# Editing a minibinder against a RES domain-containing protein

The target is a RES domain-containing protein. Its site combines a short helical stretch, a second helix with the loop and strand that follow it, and neighbouring proline-containing loops. The binder is a helical, 92-residue miniprotein. All structures here are computed, so every effect on binding is a prediction rather than a measurement.

Target sequence: MADIPPLKRIRWSHAYRIVPSRFPPIGVFDRIAEPADLEALYAIEAITNPRLRNEIGDLHLVPPERRVSGPGTTPVMAAFTHLNPEGSRFSDGTWGVFYAAHTVATAVEETVYHRELFLAATSEPPCDIEMRCYGTSIQAKLHDLRGGWKAEHDPDHYAAGVALARKLRNAGSDGLVYDSVRHAGGECVAVFYPDRVAPCVQTQHLMYRWDGKRIAQVLTVDEWKRS

Starting binder: MKNLFELREKFDPEEIEKKLTNEELSIFYDVANDPEVIRTVMKYIRAKKLDKAYEYALDMLLKNGFEKLYEEHPEVANAVIFEILFRMMFYW

A model of the two together, with the target as the first chain:
Amino acid sequence: MADIPPLKRIRWSHAYRIVPSRFPPIGVFDRIAEPADLEALYAIEAITNPRLRNEIGDLHLVPPERRVSGPGTTPVMAAFTHLNPEGSRFSDGTWGVFYAAHTVATAVEETVYHRELFLAATSEPPCDIEMRCYGTSIQAKLHDLRGGWKAEHDPDHYAAGVALARKLRNAGSDGLVYDSVRHAGGECVAVFYPDRVAPCVQTQHLMYRWDGKRIAQVLTVDEWKRS
Amino acid sequence: MKNLFELREKFDPEEIEKKLTNEELSIFYDVANDPEVIRTVMKYIRAKKLDKAYEYALDMLLKNGFEKLYEEHPEVANAVIFEILFRMMFYW
């Protein structure tokens, strides 16, 4: 690669990441006040508690100085301590990435695409999938792919994005901002380190309704409060 | 078996995990979190070869620990498959 995308300071007061609701790591990173204490506090406990070890993931995937803890940090850290071995647009599966969209609508379209691909591949009958939407903010210098970088936006082939991400990450980049391939006009970030993502707050619950061939409906789920 | 919901209807993977000792559960998670195991299981699942996914998961469990794990908990290889699928549902 002869060119590197220009750096842009991104100041998104809102960014959204949607995950399945059945992932409930109840604050394994939230409950620790100081990130510097994570390794020592969990080294002994994880040896004797396989469930806790599984929830933490691989802490060594995150450099000690980039780790975060405290309220709202478990959804952030988990993106980096649990690898997707199949890779993604900006990872070959050997490093974690925190993906988020600028709007809920874009986050929905991105996750609907990937859920449809997964459900179709496994031939699942009609079902409902409960999803949790996390809100965060992004204040970081990111490499800007918007409005260009066609190979890195390929809807079906990630090799160019992975190659770029490897080069940028090896050079110390905090990540990328790019156009959503799944939602025209939408924007996404791919963040390489957890200390560039604000703590997450759950914003809403969604229901993705799989009809056997597509996710035909996306519903919001609100709690009715008795007064 | 034709799909994952048919497999899940035959047993409850959470109940199997609850029956494992900590030593057995450690092996279970080591297998289920292994990148090569995940890639291989997902390859078989996407090819709609659940029997191959089961045979592979069982082989990996046996190679990594306890032959008695299968004898006492014959459904544990299916539980590995569901743990992998659960994790793969979180990815963007």
């Amino acid at each position: 690669m002869a060119d590197i995308p220009p750096l842009k300071r991104i100041r998104w007061s809102h960014a959204y990441r949607i995950v399945p609701s059945r992932f409930p790591p109840i604050g394994v990173f939230d409950r620790i006040a100081e990130p510097a204490d994570l390794e020592a506090l969990y080294a002994i406990e994880a040896i004797t508690n396989p469930r806790l070890r599984n929830e933490i993931g691989d802490l060594h995937l995150v450099p000690p100085e980039r780790r975060v803890s405290g309220p709202g940090t478990t959804p952030v850290m988990a993106a980096f301590t649990h690898l997707n071995p199949e890779g993604s647009r900006f990872s070959d599966g050997t490093w974690g990435v925190f993906y988020a969209a600028h709007t809920v609508a874009t986050a929905v379209e991105e996750t609907v695409y990937h859920r449809e691909l997964f459900l179709a591949a496994t031939s699942e009958p009609p079902c409902d999938i409960e999803m949790r939407c996390y809100g965060t903010s992004i204040q970081a210098k990111l490499h800007d792919l918007r409005g260009g970088w066609k190979a890195e936006h390929d809807p079906d082939h990630y090799a160019a994005g992975v190659a770029l991400a490897r080069k940028l990450r090896n050079a110390g980049s905090d990540g990328l901002v790019y156009d959503s391939v799944r939602h025209a006009g939408g924007e996404c970030v791919a963040v390489f380190y957890p200390d560039r993502v604000a703590p997450c707050v759950q914003t809403q619950h969604l229901m993705y309704r799989w009809d056997g061939k597509r996710i035909a409906q996306v519903l919001t789920v609100d709690e009715w409060k008795r007064s | 078996m034709k799909n994952l919901f048919e497999l899940r209807e035959k047993f409850d993977p959470e109940e199997i995990e609850k029956k494992l000792t900590n030593e057995e559960l450690s092996i279970f998670y080591d297998v289920a979190n292994d990148p090569e195991v995940i890639r291989t299981v997902m390859k078989y699942i996407r090819a709609k070869k659940l029997d191959k996914a089961y045979e592979y998961a069982l082989d990996m469990l046996l190679k990594n620990g306890f032959e008695k794990l299968y004898e006492e908990h014959p459904e544990v290889a299916n539980a590995v498959i569901f743990e992998i699928l659960f994790r793969m549902m979180f990815y963007w």

Each design is compared with the parent sequence, the best so far, which changes only when an edit improves on it.

## I38F

Following I38F, predicted binding is reduced. Binder I38, in helix 4, rests against target P85. The phenylalanine also reaches E86, but binder L4 and I45 lose target T122, suggesting that the ring is accommodated at their expense.

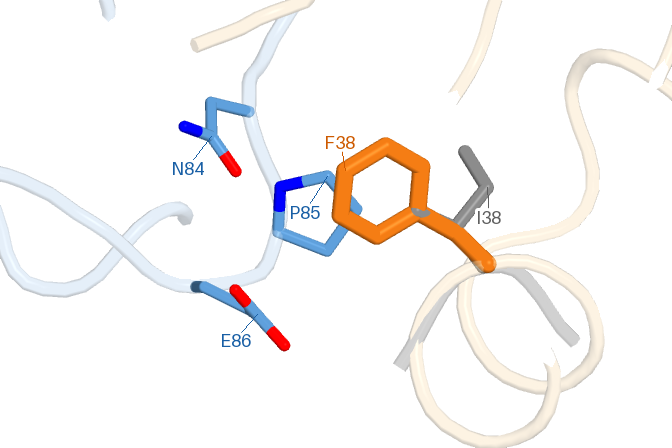
I38F beside target N84, P85 and E86, with the old side chain gray, the new one orange and target residues blue. Only one of the repeated predictions is pictured each time, with dashes for its possible hydrogen bonds; some don't hold up in repeat predictions, and the text doesn't count them.

## I45V

Compared with the parent sequence, I45V gives equivalent predicted binding. Valine keeps this helix 4 position against target T122, so isoleucine's extra carbon seems dispensable.

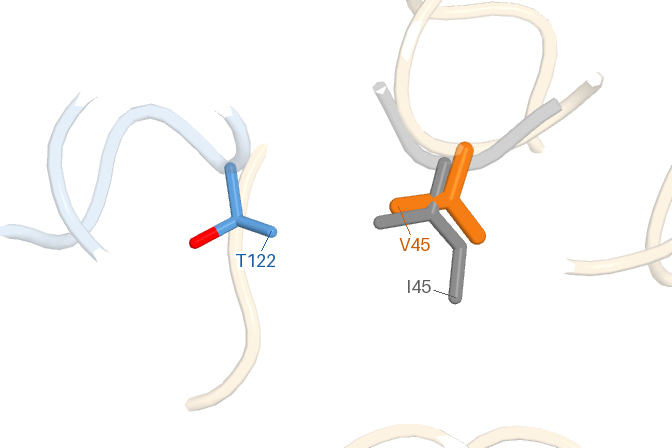
I45V beside target T122.

## I38Y

With I38Y included, the binder is expected to underperform the parent sequence badly. Like phenylalanine, tyrosine touches target P85 and E86, but now the binder shifts and its R39 loses P85. Both results suggest that this spot suits an aromatic ring poorly.

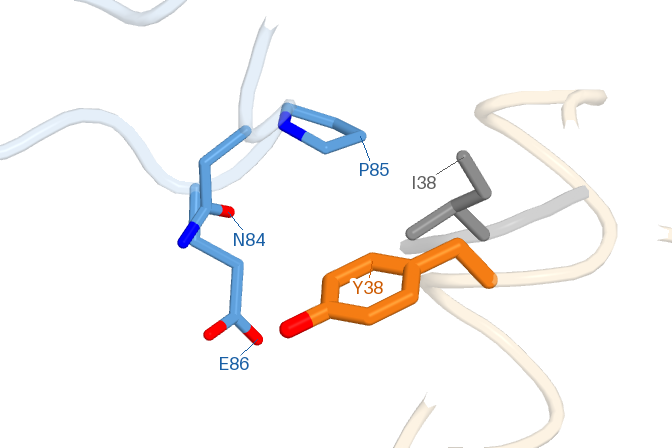
I38Y beside target N84, P85 and E86.

## Y29V and R87Y

Should Y29V and R87Y be adopted, the target is predicted to be held much more weakly. Binder Y29, in helix 3, spreads across target P50, R51 and N54, whereas valine misses R51. In helix 7, R87 only grazes the target, and its replacement meets target H82. Losing Y29's broad face is a plausible cause, though neither edit is tested alone.

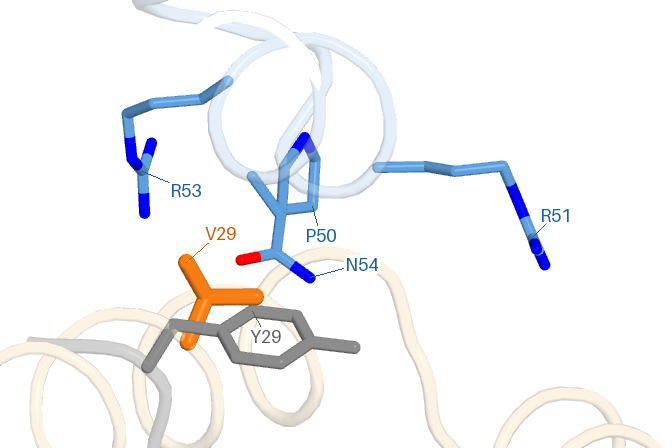
Y29V beside target P50, R51, R53 and N54.

## R46G

The R46G variant is modelled as neither stronger nor weaker. Glycine removes helix 4's salt bridge to target E86 and only brushes A121. The binder shifts, its F5 gaining target I129 and a backbone hydrogen bond to E124. Either the bridge is worth little or the new contacts compensate.

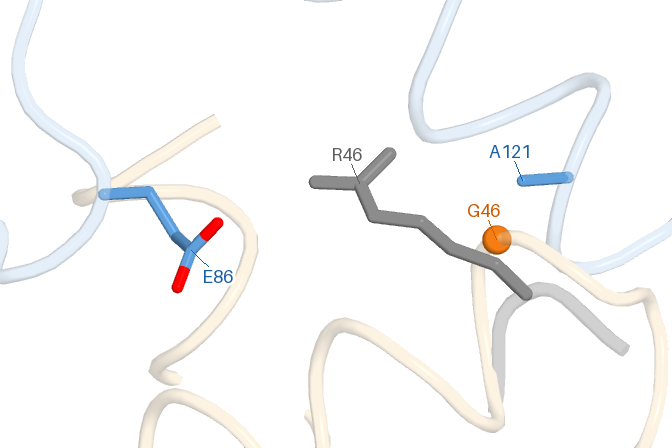
R46G with target E86 and A121.

## Y91S and W92F

Following Y91S and W92F, computed binding falls. Binder Y91 lies against target L83 and N84 and hydrogen-bonds to the L83 backbone; serine scarcely reaches N84. At the binder's tip, phenylalanine keeps target Y99, E110 and T111 but loses A100 and A107. Either loss could be responsible.

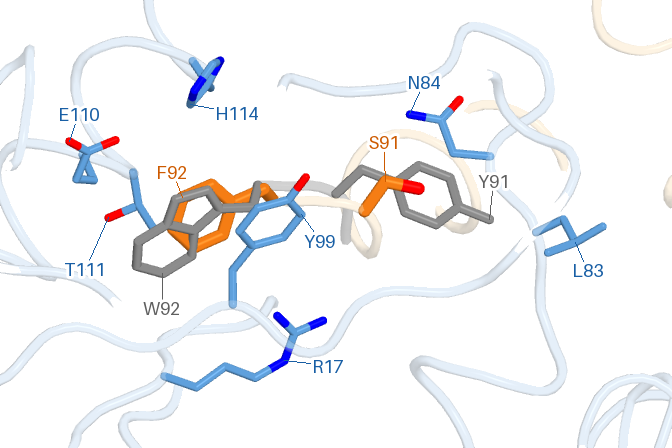
Y91S and W92F with target L83, N84, Y99, E110 and T111.

## N3S

N3S produces tighter predicted binding and is carried forward. In the binder's N-terminal loop, asparagine makes only glancing contact, while serine hydrogen-bonds to target E124 and sits against P125. The binder shifts, its F5 trading P125 for L119, I129 and a backbone hydrogen bond to E124. The short hydroxyl side chain may let this end settle closer.

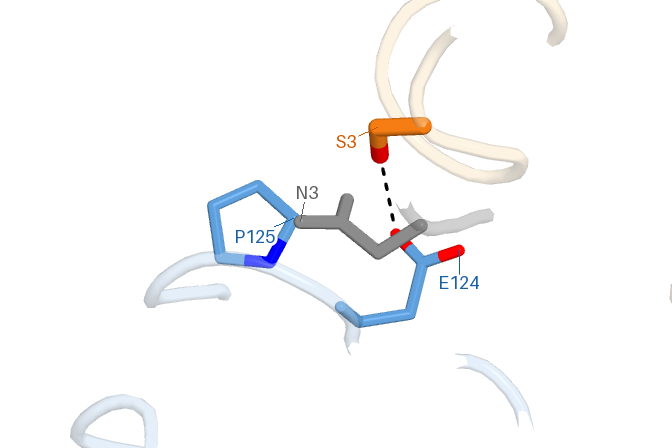
N3S beside target E124 and P125, with the old binder laid onto the new pose.

## I45R

With I45R, the binder is expected to fall far behind the parent sequence. Binder I45 now touches target A121; arginine instead meets T122 and forms a salt bridge with E124. Meanwhile binder P13, E83 and R87 lose target F23. Since valine was tolerated earlier, the position may prefer a compact nonpolar group to a long charged one.

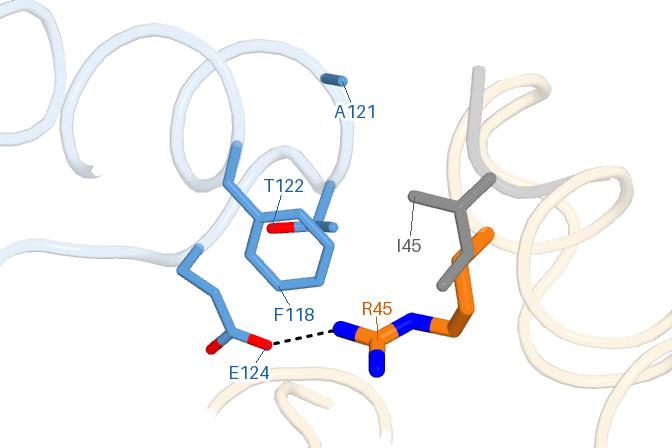
I45R with target F118, A121, T122 and E124.

## L4F

Should L4F be adopted, the modelled grip on the target weakens. This helix 1 residue keeps its backbone hydrogen bond to target E124, but the ring lies against E124 where leucine touched T122, and the binder shifts. An aromatic seems to fit less well here.

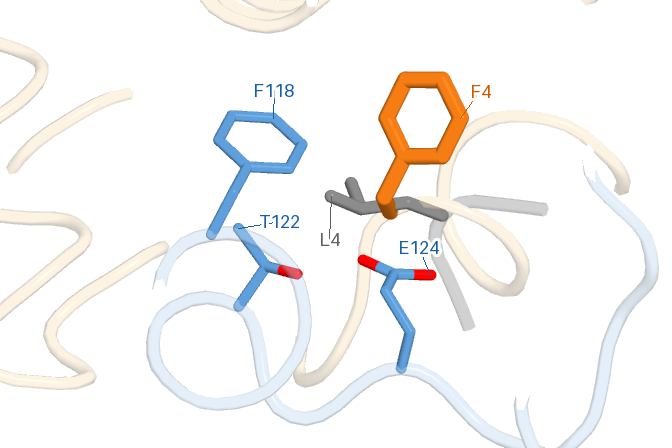
L4F beside target F118, T122 and E124.

## F90E and W92F

The variant with F90E and W92F is predicted to be the stronger binder and becomes the parent sequence. In helix 7, glutamate gives up target F23, keeps P20 and forms a salt bridge with R115. Binder W92 had by now moved to target L117, F118 and A121, with a backbone hydrogen bond to H114, and phenylalanine retains all of these. The new charge pair is an attractive explanation, but the edits are not separated.

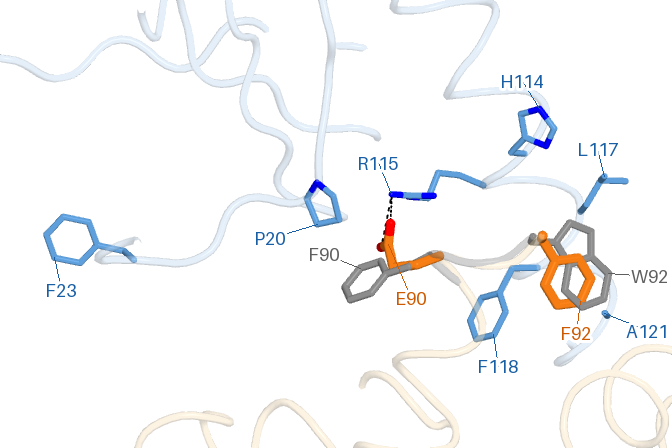
F90E and W92F with target P20, F23, H114, R115, L117, F118 and A121.

## M89F and F92W

Following M89F and F92W, predicted binding declines. Binder F89 keeps methionine's contacts with target R115 and F118, adding P20 and a backbone hydrogen bond to R115. However, W92 leaves the L117 patch and hardly engages anything, while binder S3 loses its hydrogen bond as the pose shifts. Those losses may outweigh the additions.

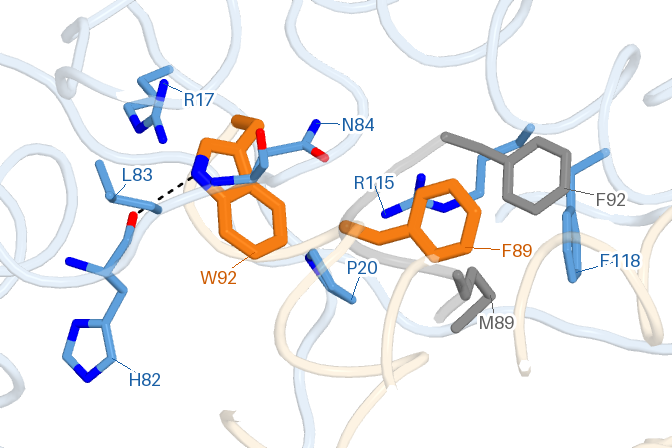
M89F and F92W with target R17, P20, N84, R115 and F118, the old binder laid onto the new pose.

## I38L and M42I

Against the parent sequence, I38L with M42I gives much looser computed binding. These helix 4 positions still touch target P85 and E86 respectively, although binder E90 loses its salt bridge to R115. The local contacts do not explain so large a drop.

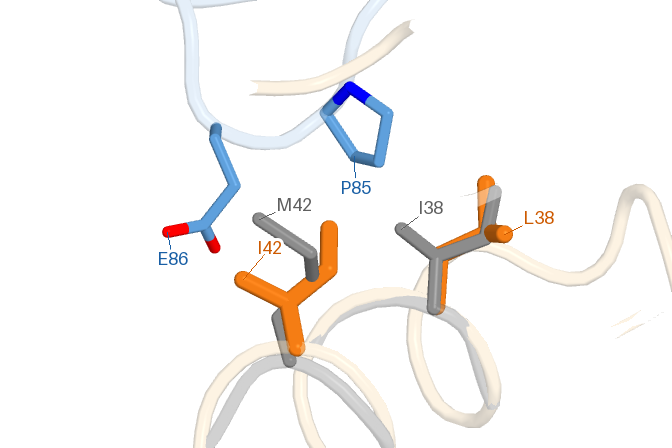
I38L and M42I beside target P85 and E86.

## F5I

With F5I, the binder is expected to track the parent sequence closely. Isoleucine retains target E124 and C127 but loses L119 and I129. As the pose shifts, binder L4 picks up target F118 and binder E14 pairs with target R22, perhaps compensating.

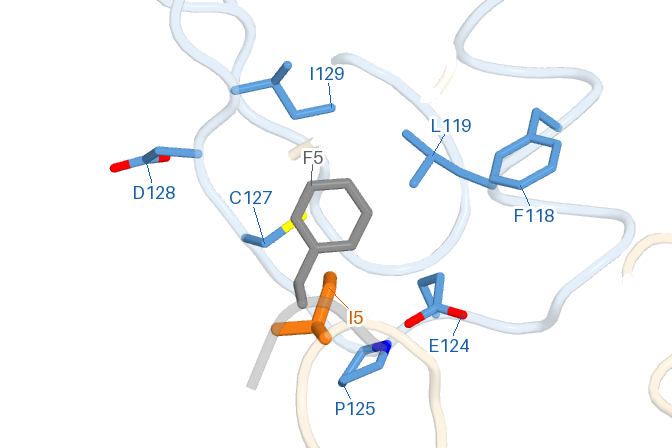
F5I with target L119, E124, C127 and I129.

## L4I

Should L4I be adopted, the target is predicted to be held equally tightly. Unlike phenylalanine, isoleucine preserves the contact with target T122 as well as the backbone hydrogen bond to E124, consistent with a preference for leucine-sized side chains.

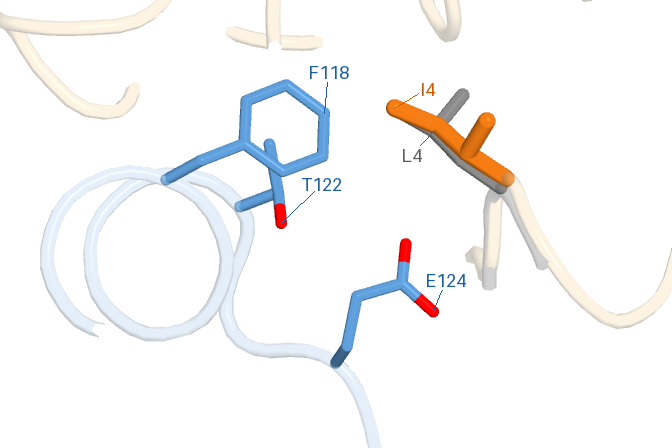
L4I beside target F118, T122 and E124.

## N22I and F86W

The variant with N22I and F86W is modelled as level with the parent sequence. Binder position 22 stays against target P50. Binder F86 only skims target F118, whereas tryptophan engages F118 and I129, but binder F5 loses packing against L119 and E124. The larger ring may simply redistribute contact.

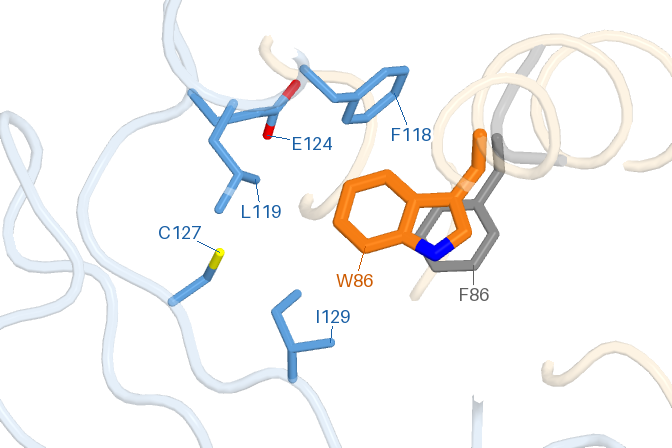
F86W with target F118, L119, E124 and I129.

## N33H and F92W

Following N33H and F92W, predicted binding drops sharply. In helix 3, histidine preserves asparagine's hydrogen bond to target N54 and adds packing there. Tryptophan again leaves the L117 patch, now for target S88, Y99, H114 and Y158, and the shifted binder loses its S3 contacts. The repetition casts suspicion on F92W, though it is never tested alone.

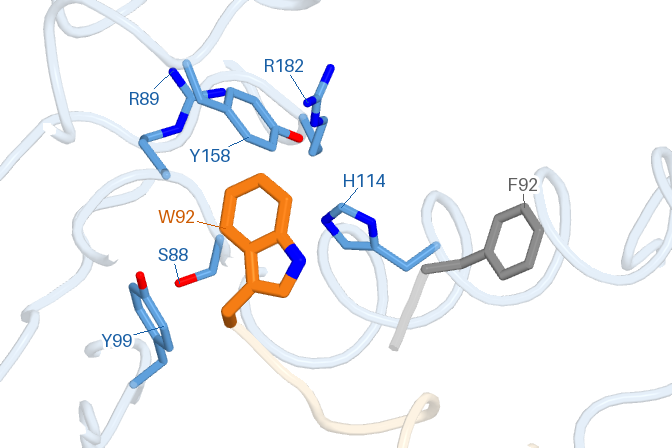
F92W with target S88, Y99, H114 and Y158, the old binder laid onto the new pose.

## M42V and R87M

Together, M42V and R87M produce equivalent predicted binding. Valine still touches target E86, and methionine removes a positive charge from beside target R22. Any relief of repulsion may be offset by binder Y91 losing its backbone hydrogen bond to target N84.

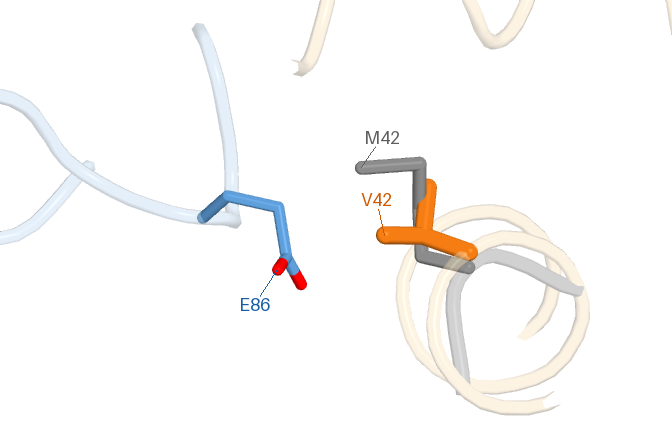
M42V beside target E86.

## F5I and M89I

With both F5I and M89I, the binder is expected to underperform the parent sequence. Binder I5 again loses target L119 and I129, while I89 keeps R115 and F118. The pose shifts, breaking the binder's S3 and Y91 hydrogen bonds and its E90 salt bridge. F5I alone was neutral, which implicates M89I in this combination; its branched side chain may sit less comfortably in helix 7.

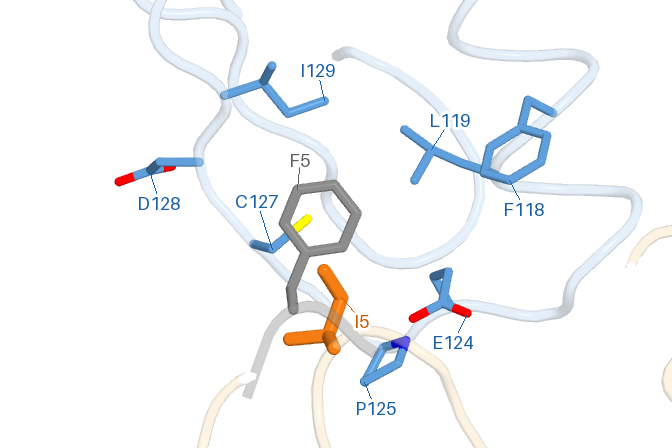
F5I with target F118, L119, E124, C127 and I129.

## What the target wants from a binder

The best design carries N3S, F90E and W92F. It is predicted to bind far better than the starting binder, with a confidently modelled interface.

Final binder: MKSLFELREKFDPEEIEKKLTNEELSIFYDVANDPEVIRTVMKYIRAKKLDKAYEYALDMLLKNGFEKLYEEHPEVANAVIFEILFRMMEYF

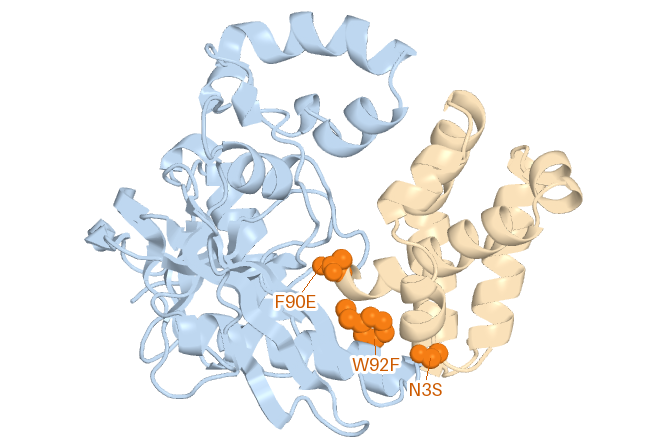
The final complex, with the target pale blue, the binder pale orange and side chains that differ from the start as orange spheres.

The predictions favor a small hydrogen-bonding residue at binder position 3, facing target E124, followed by leucine or isoleucine against T122 and a hydrophobe near C127. At the other end, they favor binder M89 against target R115 and F118, an acid at 90 paired with R115, Y91 over N84 and P85, and phenylalanine at 92 against L117, F118 and A121. The evidence for these C-terminal choices comes from paired edits.

Between the ends, binder Y29 covers target P50, R51 and N54, supported by binder E17, D30 and N33 pairing with target R51, R53 and N54 respectively. Isoleucine remains the preferred residue at binder position 38, against target P85, and position 45 appears to suit a compact aliphatic side chain.

The predictions argue against aromatics at binder positions 4 and 38, arginine at 45, the I38L and M42I combination and, less certainly, a return to tryptophan at 92. An extra ring or salt bridge is worth judging by what happens to the rest of the interface.